Q: The target is the nitrogen regulatory protein of Pseudomonas aeruginosa.

Target sequence: MIRLEQILTPGRSLVNVPGGSKKRVLEQIANLVARELPEFDAQTIFENLVAREKLGSTGFGNGIAIPHCRLSGCQSPISAVLHLDAPVDFDALDGAPVDLLFVLLVPEAATEEHLELLRQIAAMLDRADVRDRLRSAPTAEALYQIVVDVQNGQ

Starting binder sequence: SNDPKSPAAVRALKRRSRALRAEMASLQREQDGTPATGENERHRRGLRNKWLDARWLLEEAEHGIEAAAQ

Structure prediction before any mutation:
């Protein structure tokens, strides 16, 4: 089982992120990851996220999206979590606009372990109490800590 | 070992991609037709999970097709 504290950091946890459009949000995700991990190119991350989003929206309902893609040179999963200052249209399965995003970038040779991680993230975010806590987080550190606590059974 | 870029391997990936897209469309239709009530919560979550699995496999197939084209 992959632990979220091993793939997410406070530096990849953001609150009050400006909304706008689906494309701008994906661009902000790419810039966030490349800023913290400069060995990865922001344009490459952005293009990969857009390409995979076209296969079907990652807006899974209840204002949640889980953008994900493969990334060349990635040795282990990389995650980020963002809470937007205003919801954005994401073509979500339930039609609701998205304000909470959990990003998952995986190695080129992604395995069933990575799919199970994606399932675990989706299941965590199915809980209304978890969504409420994440949406109420006042700081990046609080947002990060809630994710870690929830995976640990809190 | 088998060549993942062979024409036969690519044809198999394209067949898988088409099947997965059809499955995703079918799952979406079933979810749209299932009322969002507490009685249906477990069923709707199951449909979402199956859709998520199919999308993951579709990404895997499309990745293999793209890699073979390069």
């Amino acid at each position: 089982m992959i632990r979220l504290e091993q793939i997410l950091t406070p530096g990849r946890s953001l609150v009050n992120v400006p909304g706008g459009s689906k494309k701008r949000v994906l661009e902000q995700i790419a810039n966030l990851v490349a800023r913290e991990l400069p060995e990865f190119d922001a344009q490459t991350i952005f293009e990969n996220l857009v390409a995979r989003e076209k296969l079907g929206s990652t807006g899974f309902g209840n204002g949640i999206a889980i953008p994900h893609c493969r990334l060349s040179g990635c040795q282990s999963p990389i995650s980020a979590v963002l809470h937007l200052d205003a919801p954005v249209d994401f073509d979500a399965l339930d039609g609701a606009p998205v304000d909470l995003l959990f990003v998952l970038l995986v190695p080129e040779a992604a395995t069933e372990e990575h799919l199970e991680l994606l399932r675990q993230i989706a299941a965590m975010l199915d809980r209304a109490d978890v969504r409420d806590r994440l949406r109420s987080a006042p700081t990046a550190e609080a947002l990060y800590q809630i994710v870690v606590d929830v995976q640990n059974g809190q | 070992s088998n060549d993942p870029k062979s024409p036969a391997a690519v044809r198999a990936l394209k067949r898988r991609s088409r099947a997965l897209r059809a499955e995703m469309a079918s799952l979406q239709r079933e979810q749209d037709g299932t009322p969002a009530t507490g009685e249906n919560e477990r069923h709707r979550r199951g449909l979402r999970n199956k859709w998520l699995d199919a999308r993951w496999l579709l990404e895997e197939a499309e990745h293999g097709i793209e890699a073979a084209a390069q």

A: Every structure and effect discussed here is predicted, and none rests on a measurement.

Q: What do Gln28→Ile and Glu60→Arg do to the starting binder?

A: They are predicted to weaken binding. Originally, binder Gln28 only grazes target Leu93, and binder Glu60 grazes target Arg70. The mutant cannot be placed reliably. An arginine near Arg70 might be repelled, but either change could be responsible. The starting binder remains the template, the best design so far.

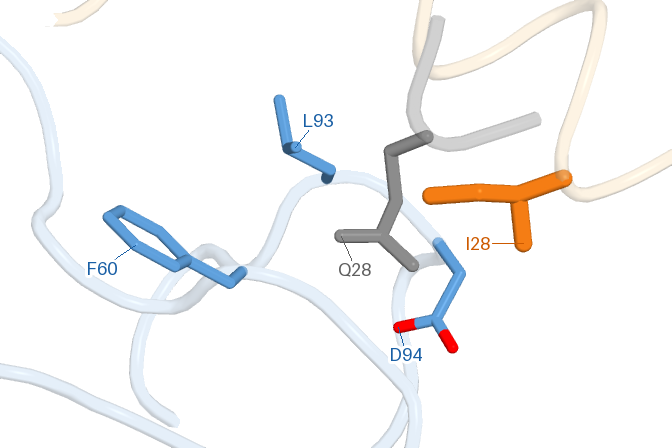
Gln28→Ile near target Phe60, Leu93 and Asp94, with the old binder overlaid on the new pose, the old side chain gray, the new one orange and target residues blue. Here and below, any dashes link polar atoms that lie close in one sampled model; a bond that most other predictions lack is treated as absent in the text.

Q: What about Glu62→Pro with Glu66→Gln?

A: Predicted binding is greatly reduced. In the template, Glu62 brushes target Leu55 and Glu66 has no steady partner, so little direct contact is at stake. Yet no dependable pose emerges, possibly because proline disrupts the binder's second helix.

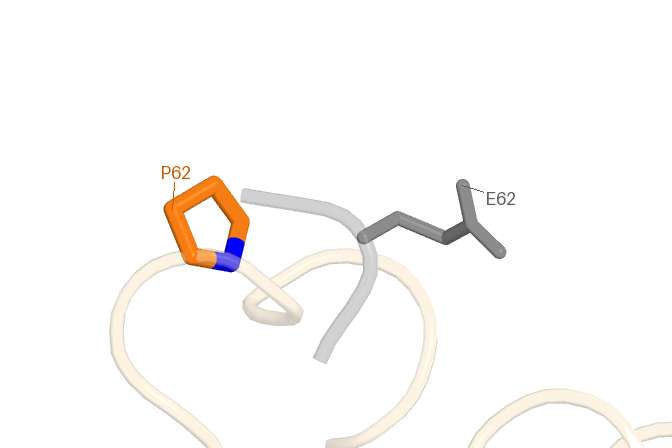
Glu62→Pro, with the old binder overlaid on the new pose.

Q: And Gln28→Arg alone?

A: Predicted affinity is much higher, and this mutant becomes the template. From the first helix, Arg28 forms a salt bridge with target Asp91, hydrogen-bonds to the backbone of Asp91 and Ala92, and rests against Leu93. Its length and positive charge seem to suit this acidic loop. Binder Arg44 also gains contacts with target Leu93 and Asp94, and binder Trp51 bonds to the backbone of target Ser57.

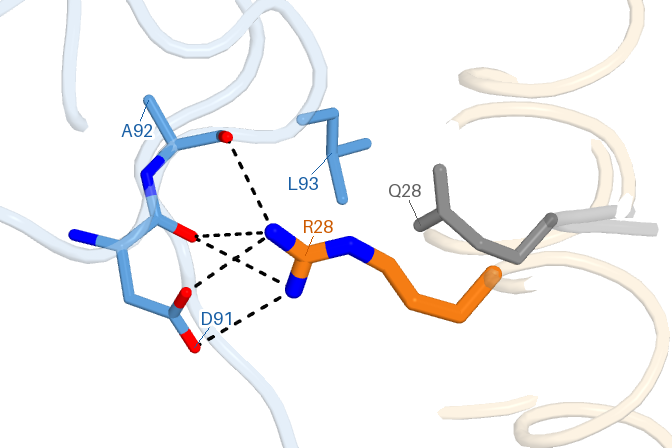
Gln28→Arg beside target Asp91, Ala92 and Leu93.

Q: How does Gln31→Val with Glu66→Thr compare?

A: The pair is predicted to be harmless, with no gain, so the template stays. Valine lies against target Leu93 as glutamine does. Threonine gives up the salt bridge that Glu66 makes with target Arg52 in this template, which suggests the bridge is dispensable.

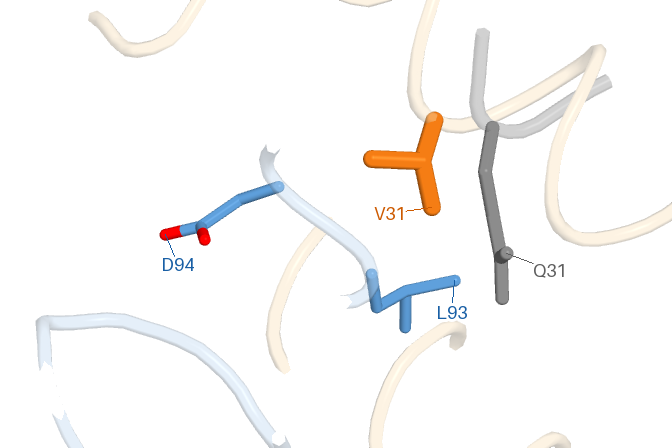
Gln31→Val beside target Leu93 and Asp94.

Q: What happens with Glu60→Leu and Glu66→Asp?

A: They are predicted to destabilize the complex severely, leaving its arrangement uncertain. The template's Glu60 hardly reaches target Arg70, and its Glu66 bridge to target Arg52 appears expendable, so the contacts do not explain a loss this large.

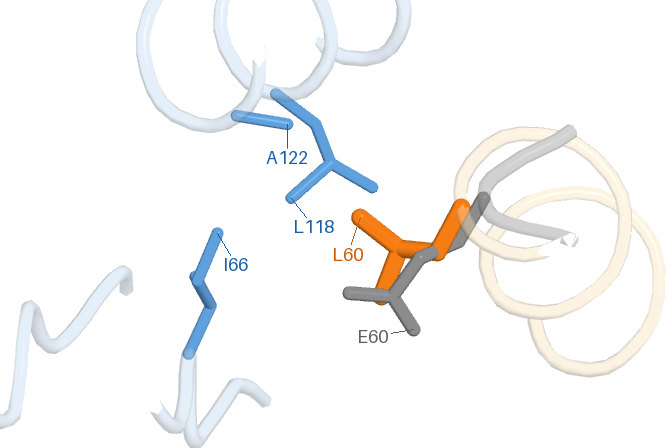
Glu60→Leu with target Ile66, Leu118 and Ala122, the old binder overlaid on the new pose.

Q: And Gln31→Tyr with Leu52→Ile?

A: Predicted binding is essentially unchanged, and neither change is kept. Tyrosine touches target Asp94 as well as Leu93, while binder Arg28 and Arg44 lose some contacts with that loop. Isoleucine preserves leucine's hydrophobic packing against target Phe60 and Leu118.

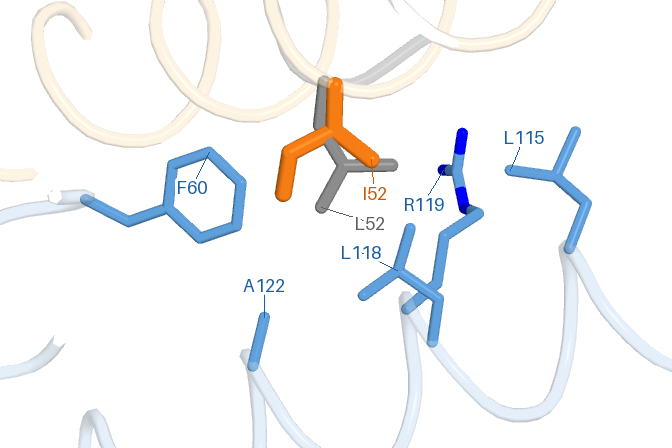
Leu52→Ile among target Phe60, Leu115, Leu118, Arg119 and Ala122.

Q: What about Arg45→His with Leu52→Val?

A: This mutant has far lower predicted affinity. Histidine still touches target Asp126 but lacks arginine's salt bridge to it. Valine still meets target Phe60 and Leu118, though with one carbon fewer it may fill the space less well. Either change could account for the drop.

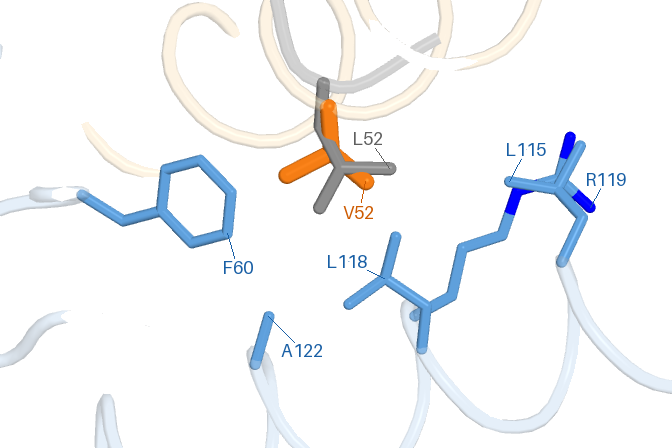
Leu52→Val among target Phe60, Leu115, Leu118, Arg119 and Ala122.

Q: What does Trp56→Asn do?

A: It is predicted to be very harmful. The template's tryptophan lies against target His68, Ala110, His114, Leu115 and Leu118. Small, polar asparagine probably cannot cover that broad, largely nonpolar surface, and the mutant has no trustworthy pose.

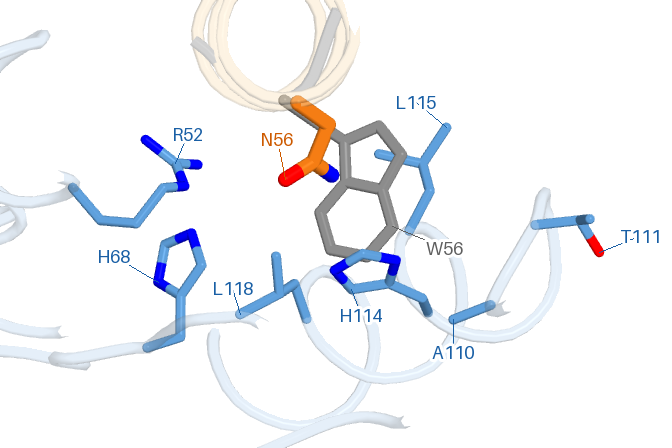
Trp56→Asn with target His68, Ala110, His114, Leu115 and Leu118.

Q: And Arg48→Trp with Trp56→Phe?

A: Predicted binding is again sharply reduced, with no reliable placement. The template's Arg48 lies on target Phe60 and Leu93 and forms a salt bridge with Asp126, which tryptophan cannot do. Phenylalanine keeps binder position 56 aromatic but offers less surface. The two effects cannot be separated here.

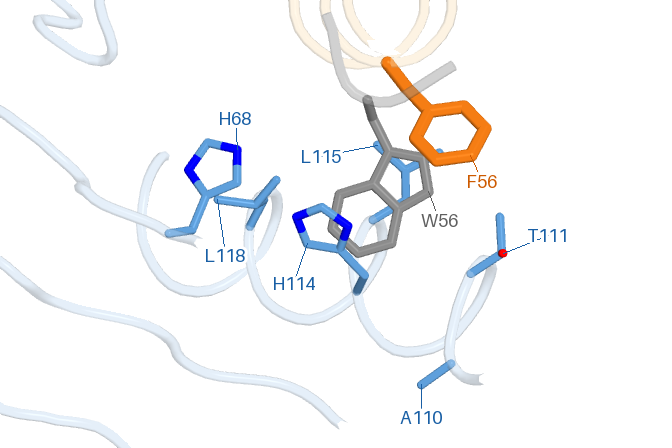
Trp56→Phe with target His68, Ala110, His114, Leu115 and Leu118.

Q: How does His63→Asp fare?

A: It is predicted to weaken binding greatly. Histidine rests against target Arg70 and hydrogen-bonds to Glu108, whereas aspartate forms salt bridges with target Arg52 and Arg70. Farther away, binder Arg28 and Arg44 lose loop contacts. A negative charge near target Glu108 may be costly, and the new salt bridges evidently do not compensate.

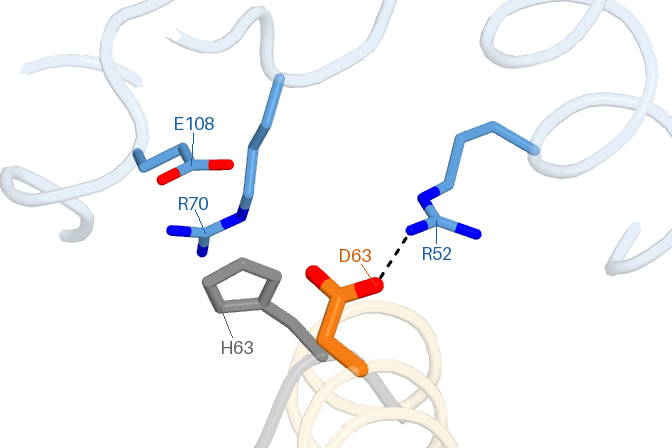
His63→Asp near target Arg52, Arg70 and Glu108.

Q: What about Glu59→Ser with Glu66→Arg?

A: Together they are predicted to be very harmful. The template's Glu59 touches target Leu55 and pairs with both Arg52 and Arg70, while its Glu66 also pairs with Arg52. The mutant's pose is uncertain, but removing two acids and adding a positive charge plausibly clashes with this basic patch.

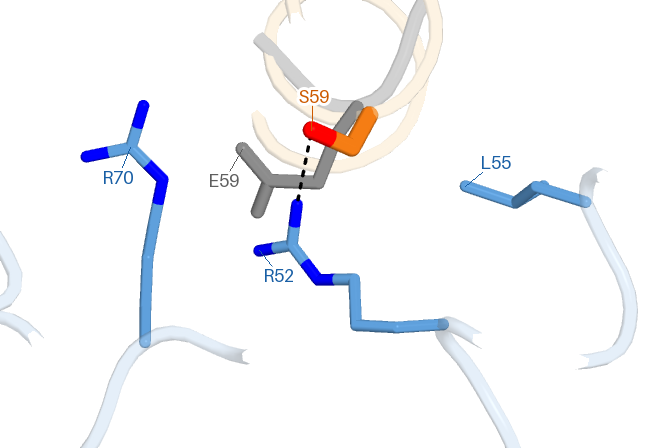
Glu59→Ser near target Arg52, Leu55 and Arg70.

Q: And Asp32→Arg with Leu57→Arg?

A: Predicted binding is improved, and both changes join Arg28 in the template. Neither old residue has a steady target contact. Now Arg32 forms a salt bridge with target Asp91 and Arg57 with target Glu112, although Arg57 also sits near the like-charged target Arg119. Reaching these acids probably helps, but neither change can be credited alone.

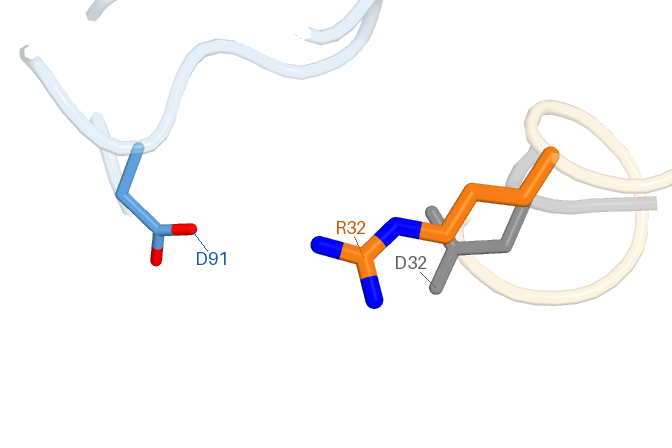
Asp32→Arg beside target Asp91.

Q: What comes of Arg55→Phe with Arg57→Tyr?

A: Predicted affinity is much lower. The template's Arg55 hydrogen-bonds to target His68 and to the backbone of target Arg52 and Gly56. Phenylalanine packs widely there but makes none of those bonds. Tyrosine trades the bridge to target Glu112 for contact with Leu115. The added packing apparently cannot replace the polar interactions.

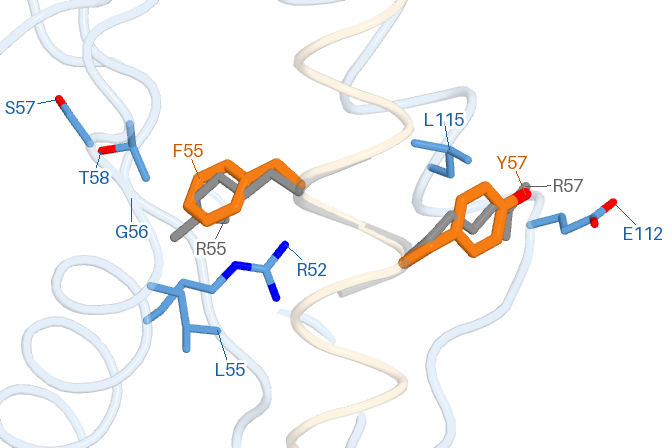
Arg55→Phe and Arg57→Tyr with target Arg52, Leu55, Gly56, Glu112 and Leu115.

Q: And Arg21→Leu with Leu52→Val?

A: These are predicted to destabilize the complex markedly. Binder position 21 only skims target Leu55 with either residue. Valine keeps contact with target Phe60 and Leu118 and adds Arg119, so the contacts offer no clear cause. Both mutants carrying Val52 fare badly, which casts suspicion on it without isolating it.

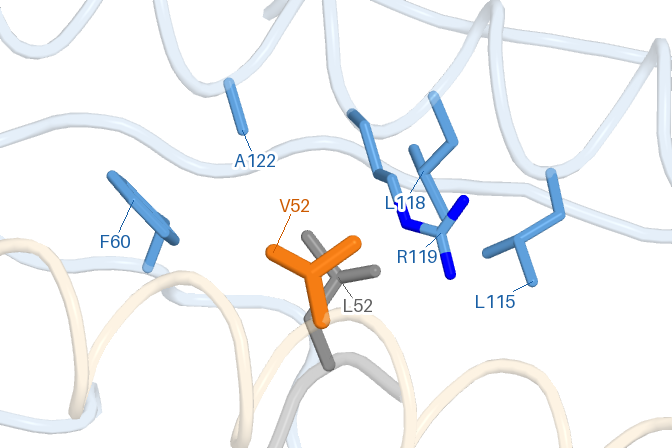
Leu52→Val with target Phe60, Leu115, Leu118, Arg119 and Ala122.

Q: What about Arg28→Gln with Arg55→Asn?

A: The pair is predicted to strengthen binding, and this mutant becomes the template. Asn55 hydrogen-bonds to target Arg52 and the backbone of Ser57, replacing arginine's polar network with its own. Gln28, the starting residue, keeps contact with target Leu93 but lets go of Asp91, perhaps affordable now that binder Arg32 holds that acid. Binder Arg21 also gains a bond to the backbone of target Leu55. Each change's share is unresolved.

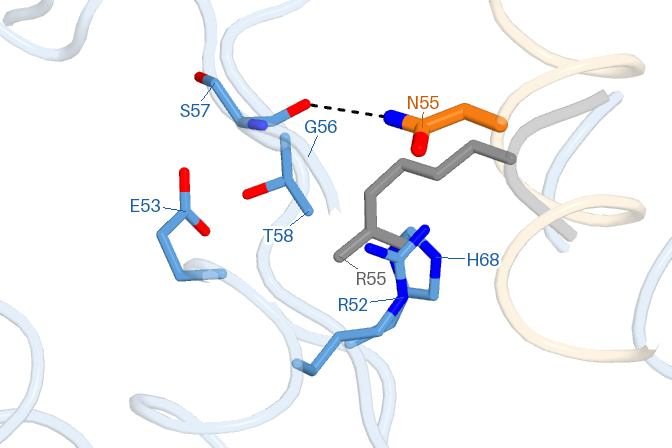
Arg55→Asn among target Arg52, Gly56, Ser57, Thr58 and His68.

Q: How do Arg48→Thr and Glu59→Asp fare?

A: Predicted binding is reduced. Threonine retains contact with target Leu93 but loses Phe60 and the salt bridge to Asp126. Aspartate bridges target Arg52 and Arg70, where this template's glutamate bridges only Arg70. That makes the loss of binder Arg48 the likelier cause, though the shorter acid may contribute.

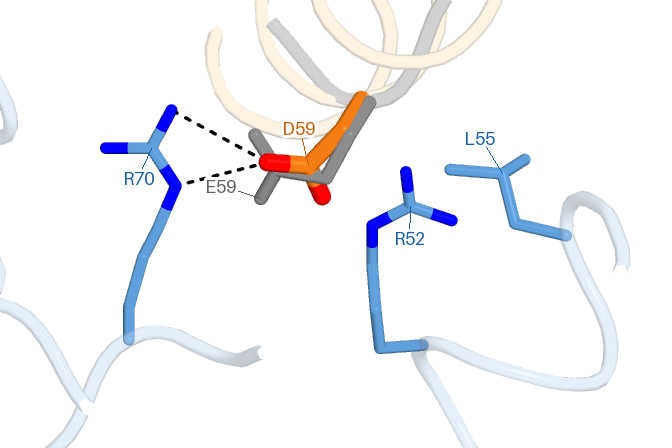
Glu59→Asp near target Arg52, Leu55 and Arg70.

Q: And Arg32→Met with His63→Glu?

A: That combination is predicted to be harmful. Methionine still touches target Asp94 but loses the salt bridge to Asp91 and the backbone bonds to Ala92 and Leu93. Glutamate rests against target Arg70 as histidine does. The lost loop bonds may matter, as may an acid at binder position 63, given the aspartate result.

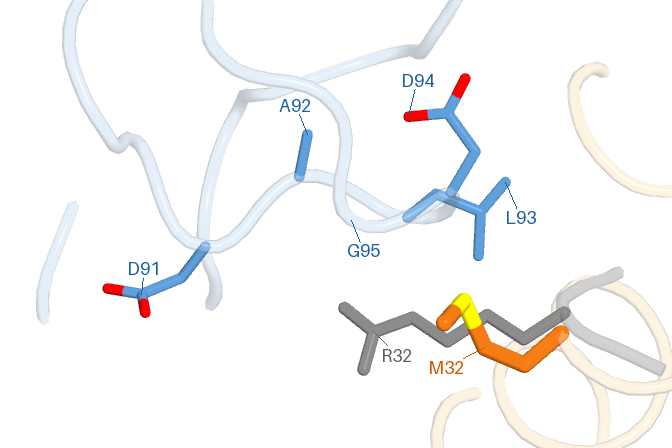
Arg32→Met beside target Asp91, Ala92, Leu93, Asp94 and Gly95.

Q: What does Gln31→Leu do?

A: Predicted affinity is about the same, and the template stays. Leucine touches target Leu93 and Asp94 just as glutamine does. Binder Arg32 loses its salt bridge to target Asp91, hinting that this bridge is not essential by itself.

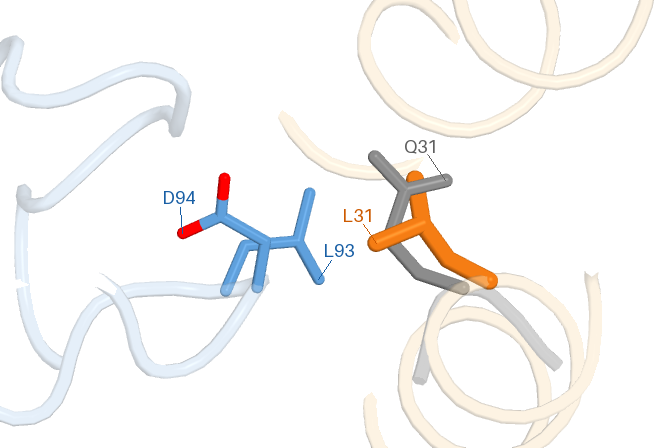
Gln31→Leu beside target Leu93 and Asp94.

Q: Which design ranks highest overall?

A: The current template does, with a confidently modelled interface and far better predicted binding than the start. It carries Asp32→Arg, Arg55→Asn and Leu57→Arg, with position 28 back at glutamine.

Its sequence is: SNDPKSPAAVRALKRRSRALRAEMASLQREQRGTPATGENERHRRGLRNKWLDANWRLEEAEHGIEAAAQ

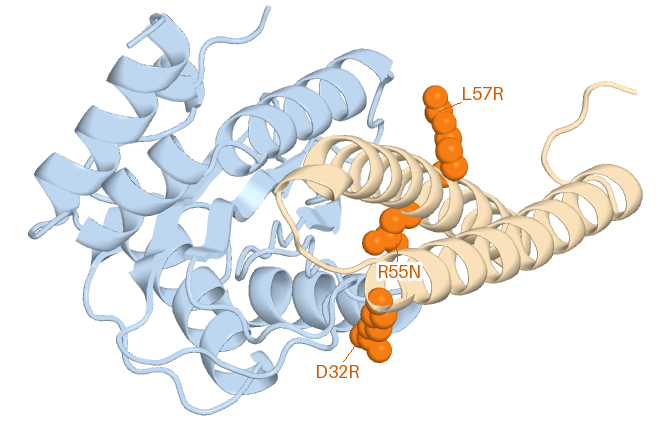
The whole final complex, with the target pale blue, the binder pale orange and side chains that differ from the start as orange spheres.

Q: What does this target want from a binder?

A: The predictions favor a hydrophobic center on the binder's second helix. Trp56 covers the target surface around His68, Leu115 and Leu118, and Trp51 lies along the target loop from Ser57 to Phe60. Leucine or isoleucine at binder position 52 meets target Phe60 and Leu118. Beside this center, position 55 seems best served by a hydrogen-bonding side chain such as asparagine.

Around it, they favor complementary charges. An arginine from the first helix, at 28 or 32, reaches the target's Asp91 loop. Binder Arg48 and Arg57 pair with target Asp126 and Glu112, while binder Asp53 and Glu59 pair with target Arg119 and Arg70. Histidine is preferred to an acid at binder position 63, whereas position 31 tolerates varied side chains.

The clearest changes to avoid are Trp56→Asn and His63→Asp, each predicted to be very harmful alone. Paired changes also argue, less directly, against valine at 52, phenylalanine at 55 or 56, proline in the second helix, and removing the charges at 45, 48, 59 or 60.